How does a small helical protein grip a surface where greasy and charged groups sit side by side? This site on a DUF1877 family protein from Actinoplanes sp. TBRC 11911 mixes aromatic rings and alanines with glutamate, lysine and arginine. A binder has to cover the nonpolar parts while leaving the charges access to water or a partner.

The target sequence: MSPELLEEVRGVPGEAYARIVEGVDAADRLDLEGTYAGLAVLMEAEHFAVNPITSGVPYPDDVARWGALEQSRSLTVAQVGEAAAALRNVPFEKLARHRYFLAAKEQRPRPYDEDALDSHLDELGRFYPGLVEFFGTAARNGQCTIFWTA

The starting design, a 68-residue minibinder: SVPEKEMKILKLAAKFSYRYQVRKGKSPEEAIELALEYIKVLLRERASKRTMRELRKFLREVAEEDSR

The predicted pose of the binder on its target:
Amino acid sequence: MSPELLEEVRGVPGEAYARIVEGVDAADRLDLEGTYAGLAVLMEAEHFAVNPITSGVPYPDDVARWGALEQSRSLTVAQVGEAAAALRNVPFEKLARHRYFLAAKEQRPRPYDEDALDSHLDELGRFYPGLVEFFGTAARNGQCTIFWTA
Amino acid sequence: SVPEKEMKILKLAAKFSYRYQVRKGKSPEEAIELALEYIKVLLRERASKRTMRELRKFLREVAEEDSR
Repeated sequence: MSPELLEEVRGVPGEAYARIVEGVDAADRLDLEGTYAGLAVLMEAEHFAVNPITSGVPYPDDVARWGALEQSRSLTVAQVGEAAAALRNVPFEKLARHRYFLAAKEQRPRPYDEDALDSHLDELGRFYPGLVEFFGTAARNGQCTIFWTA
Repeated sequence: SVPEKEMKILKLAAKFSYRYQVRKGKSPEEAIELALEYIKVLLRERASKRTMRELRKFLREVAEEDSR
């Protein structure tokens, strides 16, 4: 999303979700589904300076409507650029080496099951390229981002 | 030093790594060292001697329990 739209949304918090939907094309959105938490843990373990999911400035919760923008965070254009560079330079295989930290942090599977962990990592690996492409595009276009879990 | 909550997570990660190595046929002693090396890579410069000593002690307890 543009920096101008982000500043506008901050000025009218009760309309944040509606303004974002109106101002951001569907093609400029990425749905990580349930993989966002696991990807965030792996990027934390790899010491990303800007974590695409957990870094940035929280948007106030008082603007949530029917759950929209819950746990929202925005990244500046500069932060998007740094996140995009890290994503471009770190293949998923390198993140996947942190599998035991992931299992410990998410406390999944329970009980511990190597095959279930493999399946979880496969799912994360299927979503990771979309995250890399999303941030690469946002960085090239001089955009900021907003993440939420509604 | 490493906060208590983080230490709990590191112990669990180390235990998973240890048990994986034993399942691959490593001796308990070899599996402990491989699990500790995994944690060193994760922590980088935060891998203090005290933290690693505590994790080693924990893994020896896991190995004793698993061998019963």

All the structures and outcomes here are computed, and none has been measured.

At the start, the binder's first helix lays Ile9, Leu12, Ala13, Phe16, Ser17 and Tyr20 along the target's Tyr100 to Lys105 stretch, while its Arg23 forms a salt bridge with target Glu114. From the second helix, Tyr38 meets target His98, and Leu42 meets target Ala45, His47 and Phe101. Each trial makes one or more swaps in the current lead, the best binder so far.

Trial 1, S17R, is predicted to diminish binding. Ser17, in the first helix, rests against target Tyr100, and with arginine there the model cannot place the binder with confidence. A long, charged side chain may be a poor partner for this aromatic patch.

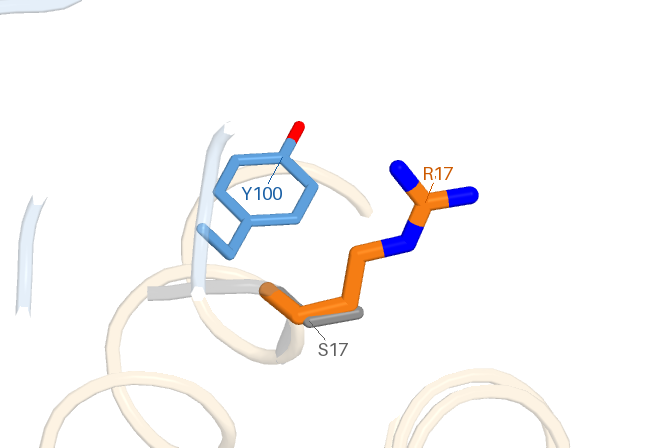
S17R laid onto the earlier design's pose near target Tyr100, with the old side chain gray, the new one orange and the target blue. Throughout, dashed lines are the polar contacts of just the one model drawn; the description keeps to bonds found in a majority of the models.

Trial 2 combines I9L/A13Q/R23K, and predicted affinity is lower. In the lead, Ile9 touches target Phe101, Ala104 and Lys105, Ala13 touches Tyr100, and Arg23 pairs with Glu114. The variant yields no reliable complex, and the blame cannot be divided among the swaps.

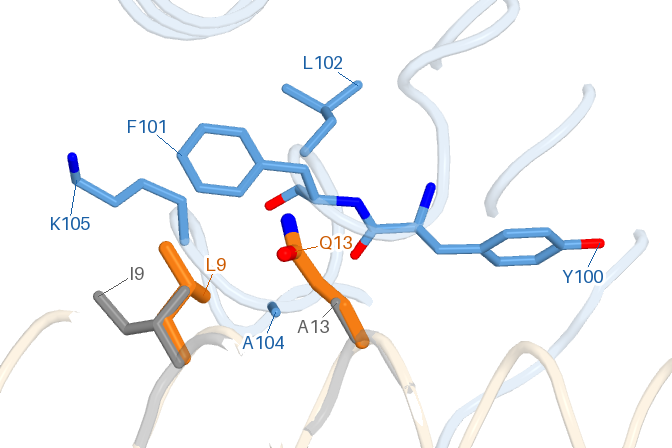
I9L and A13Q laid onto the earlier pose, near target Tyr100, Phe101, Ala104 and Lys105.

With A13I alone, in trial 3, the design is less likely to bind, by the model. Alanine's methyl group sits against target Tyr100, whereas the isoleucine variant has no dependable placement. Both side chains are nonpolar, which suggests the problem is room.

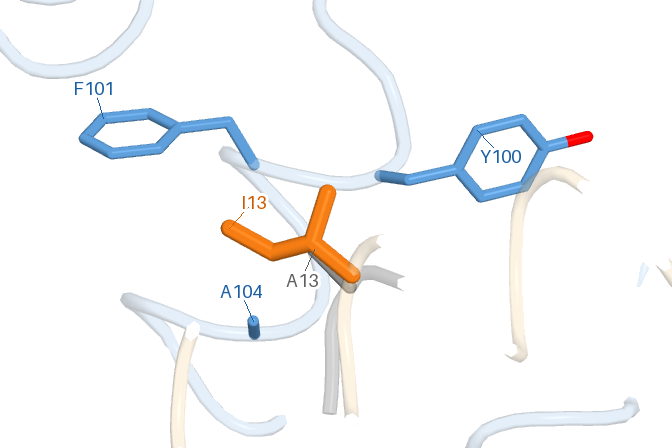
A13I beside target Tyr100, Phe101 and Ala104.

Trial 4, V41D, brings a large predicted gain. Neither valine nor aspartate at this second-helix position keeps a steady contact with the target, so the contacts do not explain it. The new negative charge might act indirectly, on the binder's shape or its electrostatics. This design becomes the current lead.

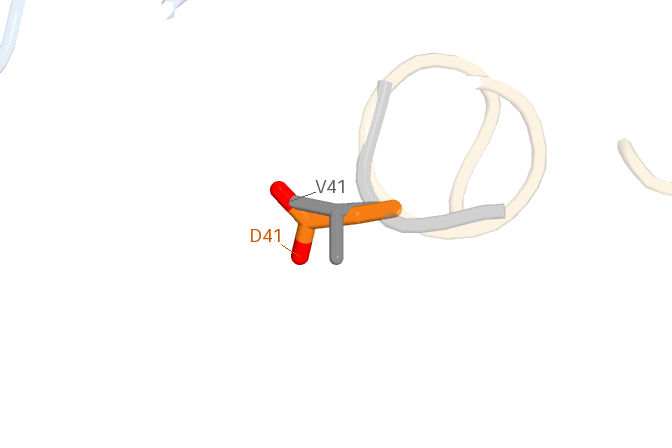
V41D, with no target residue near enough to draw.

In trial 5, F16Y/S17Y/K24E is predicted to boost binding. Tyr16 keeps phenylalanine's contacts with target Tyr100, Ala103, Ala104 and Tyr112. Tyr17 lies against Tyr100 as serine did, and position 24 stays off the interface. Meanwhile, Ala13's packing against target Tyr100, Arg23's salt bridge and Tyr38's hydrogen bond to the target His98 backbone all drop out. A broader aromatic surface around Tyr100 may outweigh those losses, though no swap is isolated. All three carry forward.

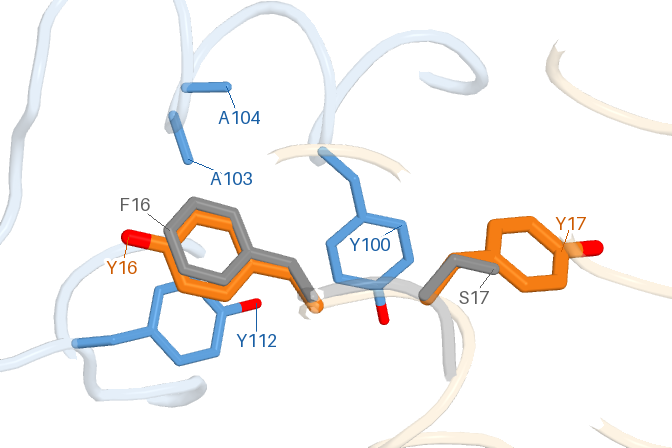
F16Y and S17Y with target Tyr100, Ala103, Ala104 and Tyr112.

Trial 6, L10F/R23N/R44Y, is a predicted loss. Phe10 leans on target Phe101, which leucine only grazed, while Asn23 gives up arginine's faint contact with Glu114. In the binder's loop, Tyr44 meets target His47 as arginine did, and a backbone hydrogen bond to His47 shifts from binder Leu42 to Asp41. Extra contact with Phe101 apparently cannot pay for the whole set.

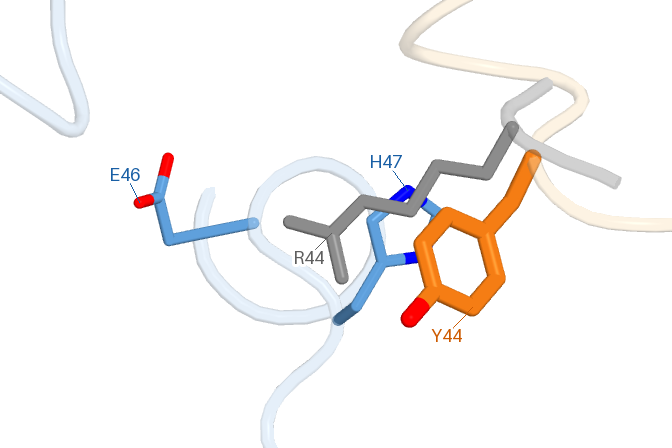
R44Y next to target Glu46 and His47.

For L10F/A13V/Y20R, in trial 7, predicted affinity is far lower. Phe10 again reaches target Phe101, and Val13 presses on Tyr100 and Phe101, which alanine only brushed. Position 20 leaves target Tyr100 for Glu114. Arg23 regains its salt bridge, but Leu42 loses target Ala45 and Arg44 loses His47. Added bulk on the first helix may be levering the other side of the interface away.

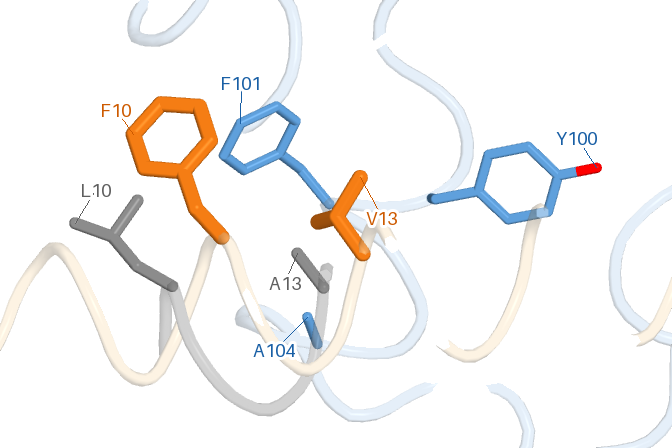
A13V and L10F with target Tyr100, Phe101 and Ala104.

Trial 8 makes the single swap Y38R, which is predicted to destabilize the complex severely. The lead's Tyr38 hydrogen-bonds to target His98, and the arginine variant has no convincing bound arrangement. Arginine can also donate hydrogen bonds, but it lacks the ring, and its charge may be unwelcome near target Arg97.

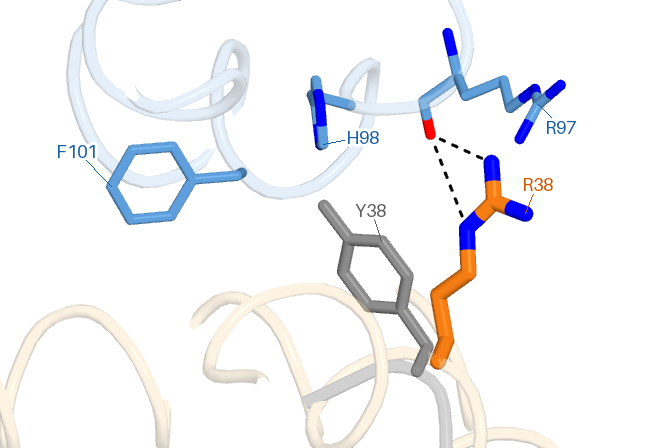
Y38R among target Arg97, His98 and Phe101.

Y17V/Y38Q/R44H, trial 9, leaves the design much less likely to bind, by the model. The replaced residues contact target Tyr100, His98 and His47, respectively, and no trustworthy complex emerges without them. Losing both tyrosine rings is a plausible cause, though the loop swap may contribute.

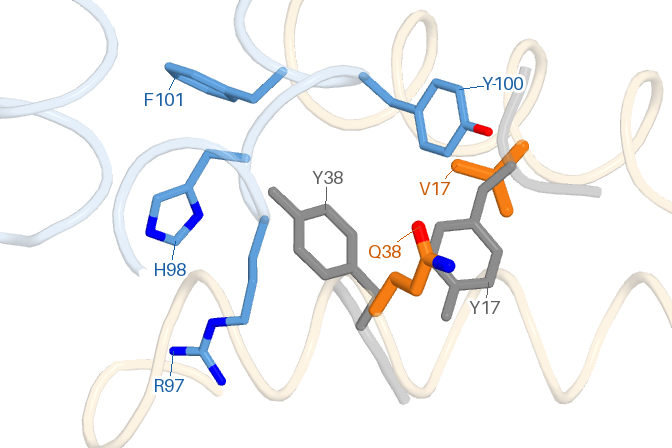
Y38Q and Y17V near target Arg97, His98, Tyr100 and Phe101.

Trial 10, R44K, lowers predicted affinity. Lysine keeps the positive charge and still lies against target His47, and binder Ala13 even regains its contact with Tyr100. The contacts offer no clear explanation, although arginine's flat guanidinium group may suit a histidine neighbor better.

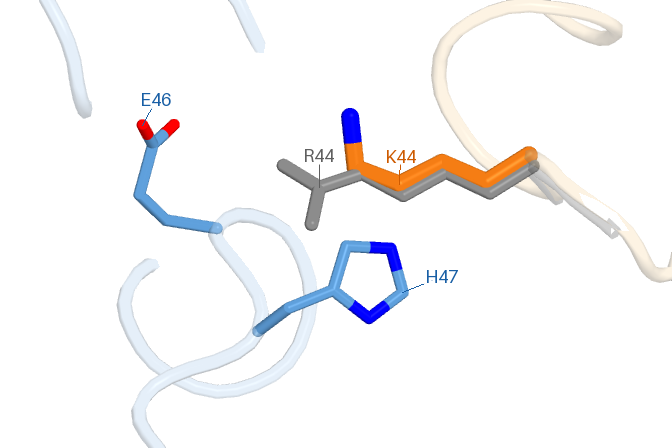
R44K beside target Glu46 and His47.

In trial 11, A13Q on its own gives a large predicted loss. Ala13 only skims target Tyr100, Phe101 and Ala104, yet with glutamine the binder's placement becomes uncertain. Together with A13I, this suggests a gap too tight for a large side chain, polar or not.

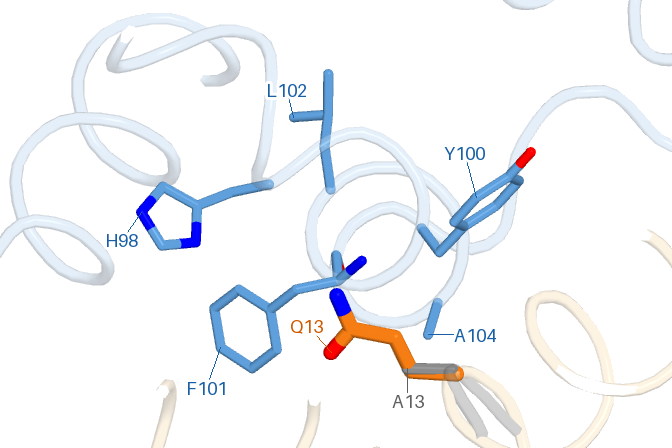
A13Q laid onto the earlier pose, near target Tyr100, Phe101 and Ala104.

Trial 12, Y17I/R23Y/L42W, is predicted to diminish binding sharply. In the lead, Tyr17 covers target Tyr100, Arg23 just reaches Glu114, and Leu42 nestles against Ala45 and Phe101 with a backbone hydrogen bond to His47. Tryptophan may overfill leucine's spot, but with three swaps and no reliable structure, that remains a guess.

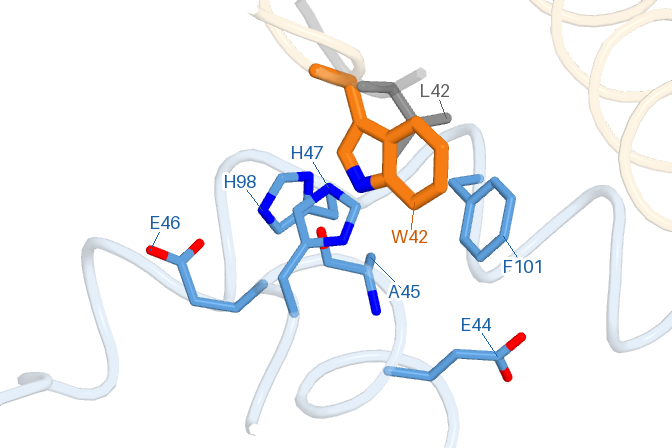
L42W with target Ala45, His47, His98 and Phe101.

Predicted affinity is far lower for L10K/Y20N/L42K in trial 13, and the model settles on no clear binding mode. Lysines replace two leucines that face target Phe101, and asparagine removes a ring from beside Tyr100. Charged groups are costly to strip of water, so they probably suit this nonpolar patch poorly.

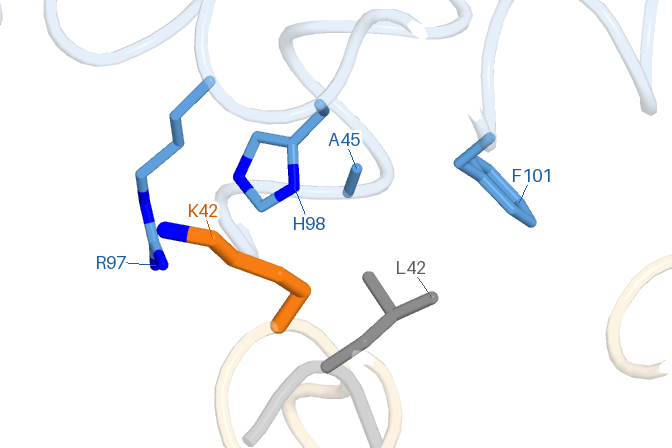
L42K laid onto the earlier pose, near target Ala45, Arg97, His98 and Phe101.

Trial 14, K8E/Q21H/R50K, is predicted to stabilize the complex. Positions 8 and 21 lie in the first helix and 50 in the third, and none holds a lasting target contact before or after. Elsewhere, binder Tyr17 gains hydrogen bonds to the backbone of target Arg97 and Tyr100, and Arg23 recovers its salt bridge with Glu114. The swaps may adjust how the first helix sits, though which one matters is unknown. All three join the current lead.

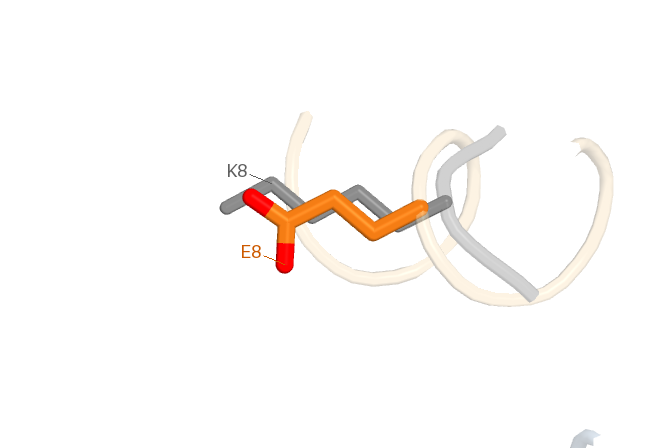
K8E, with no target residue within drawing distance.

Trial 15 introduces Y16D/R19W/Y38F, for a steep predicted loss. Aspartate replaces a ring that spans target Tyr100, Ala103, Ala104 and Tyr112, and Phe38 lacks the hydroxyl that tyrosine can offer His98. Arg19 has no steady contact to lose. The variant cannot be placed reliably, and either a charge on the nonpolar patch or the missing hydroxyl could be responsible, as could the bulky tryptophan.

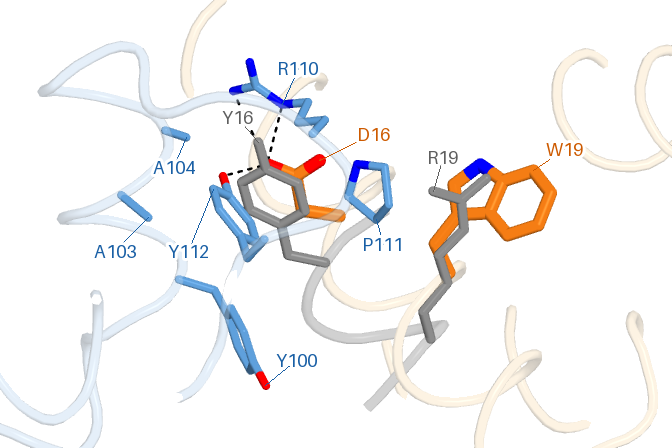
Y16D and R19W near target Tyr100, Ala103, Ala104 and Tyr112.

With I9L/Y16L/Y20L, in trial 16, predicted affinity is essentially unchanged. Leu9 keeps isoleucine's contacts with target Phe101, Ala104 and Lys105. Leu16 and Leu20 both still touch Tyr100, although position 16 lets go of Ala103, Ala104 and Tyr112. Binder Asp41 adds a backbone hydrogen bond to target His47, while Ala13 loses Phe101. Nonpolar bulk seems able to stand in for these two rings. The current lead stays as it is.

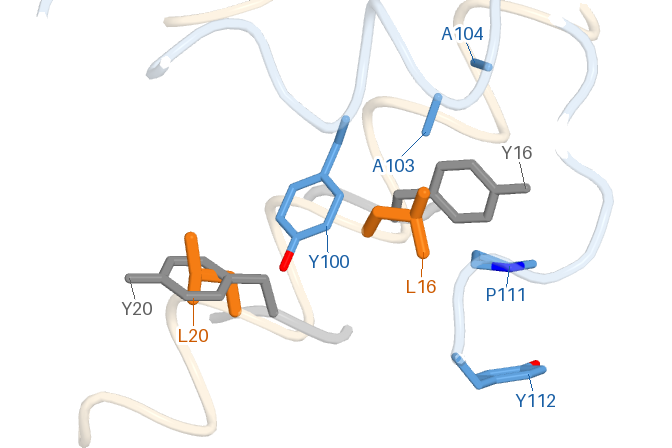
Y16L and Y20L with target Tyr100, Ala103, Ala104 and Tyr112.

Trial 17, Y16I/Y17L/Y38I, is far less likely to bind, by the model, which finds no credible complex. These side chains are nonpolar too, but they cannot reproduce Tyr17's hydrogen bonds to the target backbone or Tyr38's to His98. That may explain the contrast with the previous trial, although isoleucine at 16 could also fit worse than leucine.

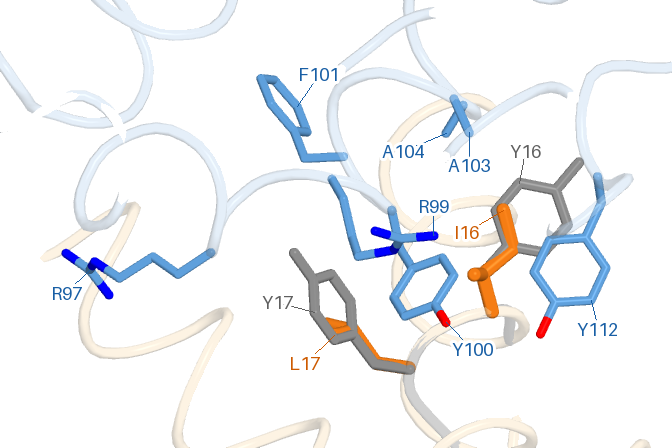
Y16I and Y17L laid onto the earlier pose, near target Arg97, Tyr100, Ala104 and Tyr112.

In trial 18, I9V/Y20N/Y38A is predicted to destabilize the complex greatly. Each swap shrinks a contact residue: Ile9 against target Phe101, Ala104 and Lys105, Tyr20 against Tyr100, and Tyr38 against His98 and Phe101. The binder's position becomes uncertain, perhaps because too little packing surface remains.

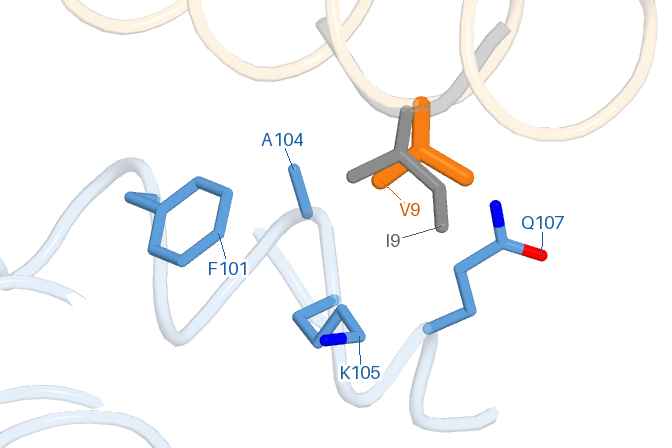
I9V laid onto the earlier pose, near target Phe101, Ala104 and Lys105.

Trial 19, I9S/Y17Q/R23Q, produces a large predicted loss and no dependable bound structure. Serine removes most of Ile9's nonpolar surface, and Gln17 has no ring to lay on target Tyr100. Gln23 lacks the reach and charge of arginine, which in the lead hydrogen-bonds to target Tyr100 and Tyr112 and pairs with Glu114. Any of these changes could contribute.

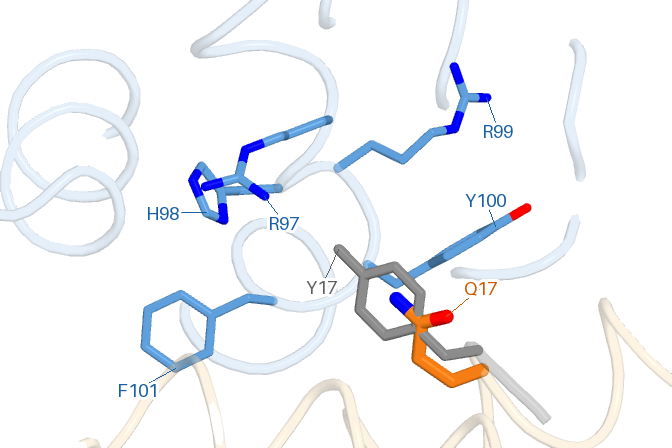
Y17Q beside target Arg97, His98, Tyr100 and Phe101.

The best design overall is the one from trial 14, carrying K8E/F16Y/S17Y/Q21H/K24E/V41D/R50K. Its interface is modelled with confidence, and its predicted affinity is far higher than the starting design's.

Its sequence: SVPEKEMEILKLAAKYYYRYHVREGKSPEEAIELALEYIKDLLRERASKKTMRELRKFLREVAEEDSR

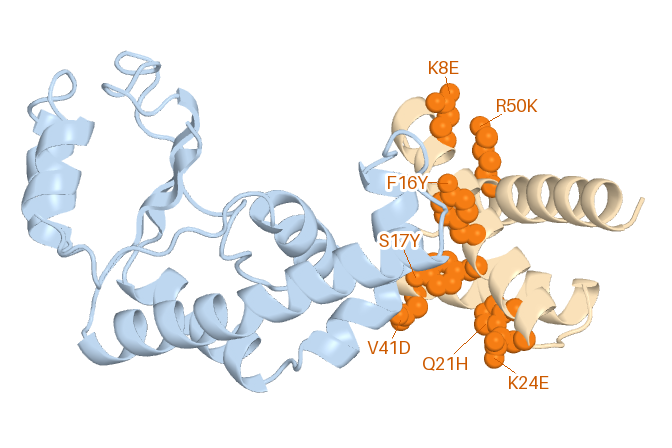
The whole final complex, with the target pale blue, the binder pale orange and side chains that differ from the start as orange spheres.

Against this target, the predictions favor a nonpolar helical face over Tyr100, Phe101 and Ala104, supplied by binder positions 9, 12, 16 and 20. Isoleucine at 9 and tyrosines at 16 and 20 serve, and leucines at all three do about as well. Position 13 fares best as a small alanine, and Leu42 extends the cover to target Ala45.

They also favor side chains that combine packing with polar contacts: Tyr17 toward the backbone of target Arg97 and Tyr100, and Tyr38 toward His98. At the edges, the preferred design has Arg23 paired with target Glu114 and Arg44 against His47. Positions without steady contacts deserve attention too, with aspartate strongly preferred to valine at 41.

The clearest things to avoid, judging by single-swap predictions, are bulk at 13, arginine at 17 or 38, and lysine at 44. The combined swaps add a more tentative warning against stripping the tyrosines from 17 and 38, or putting charged or small polar side chains on the binder's nonpolar face.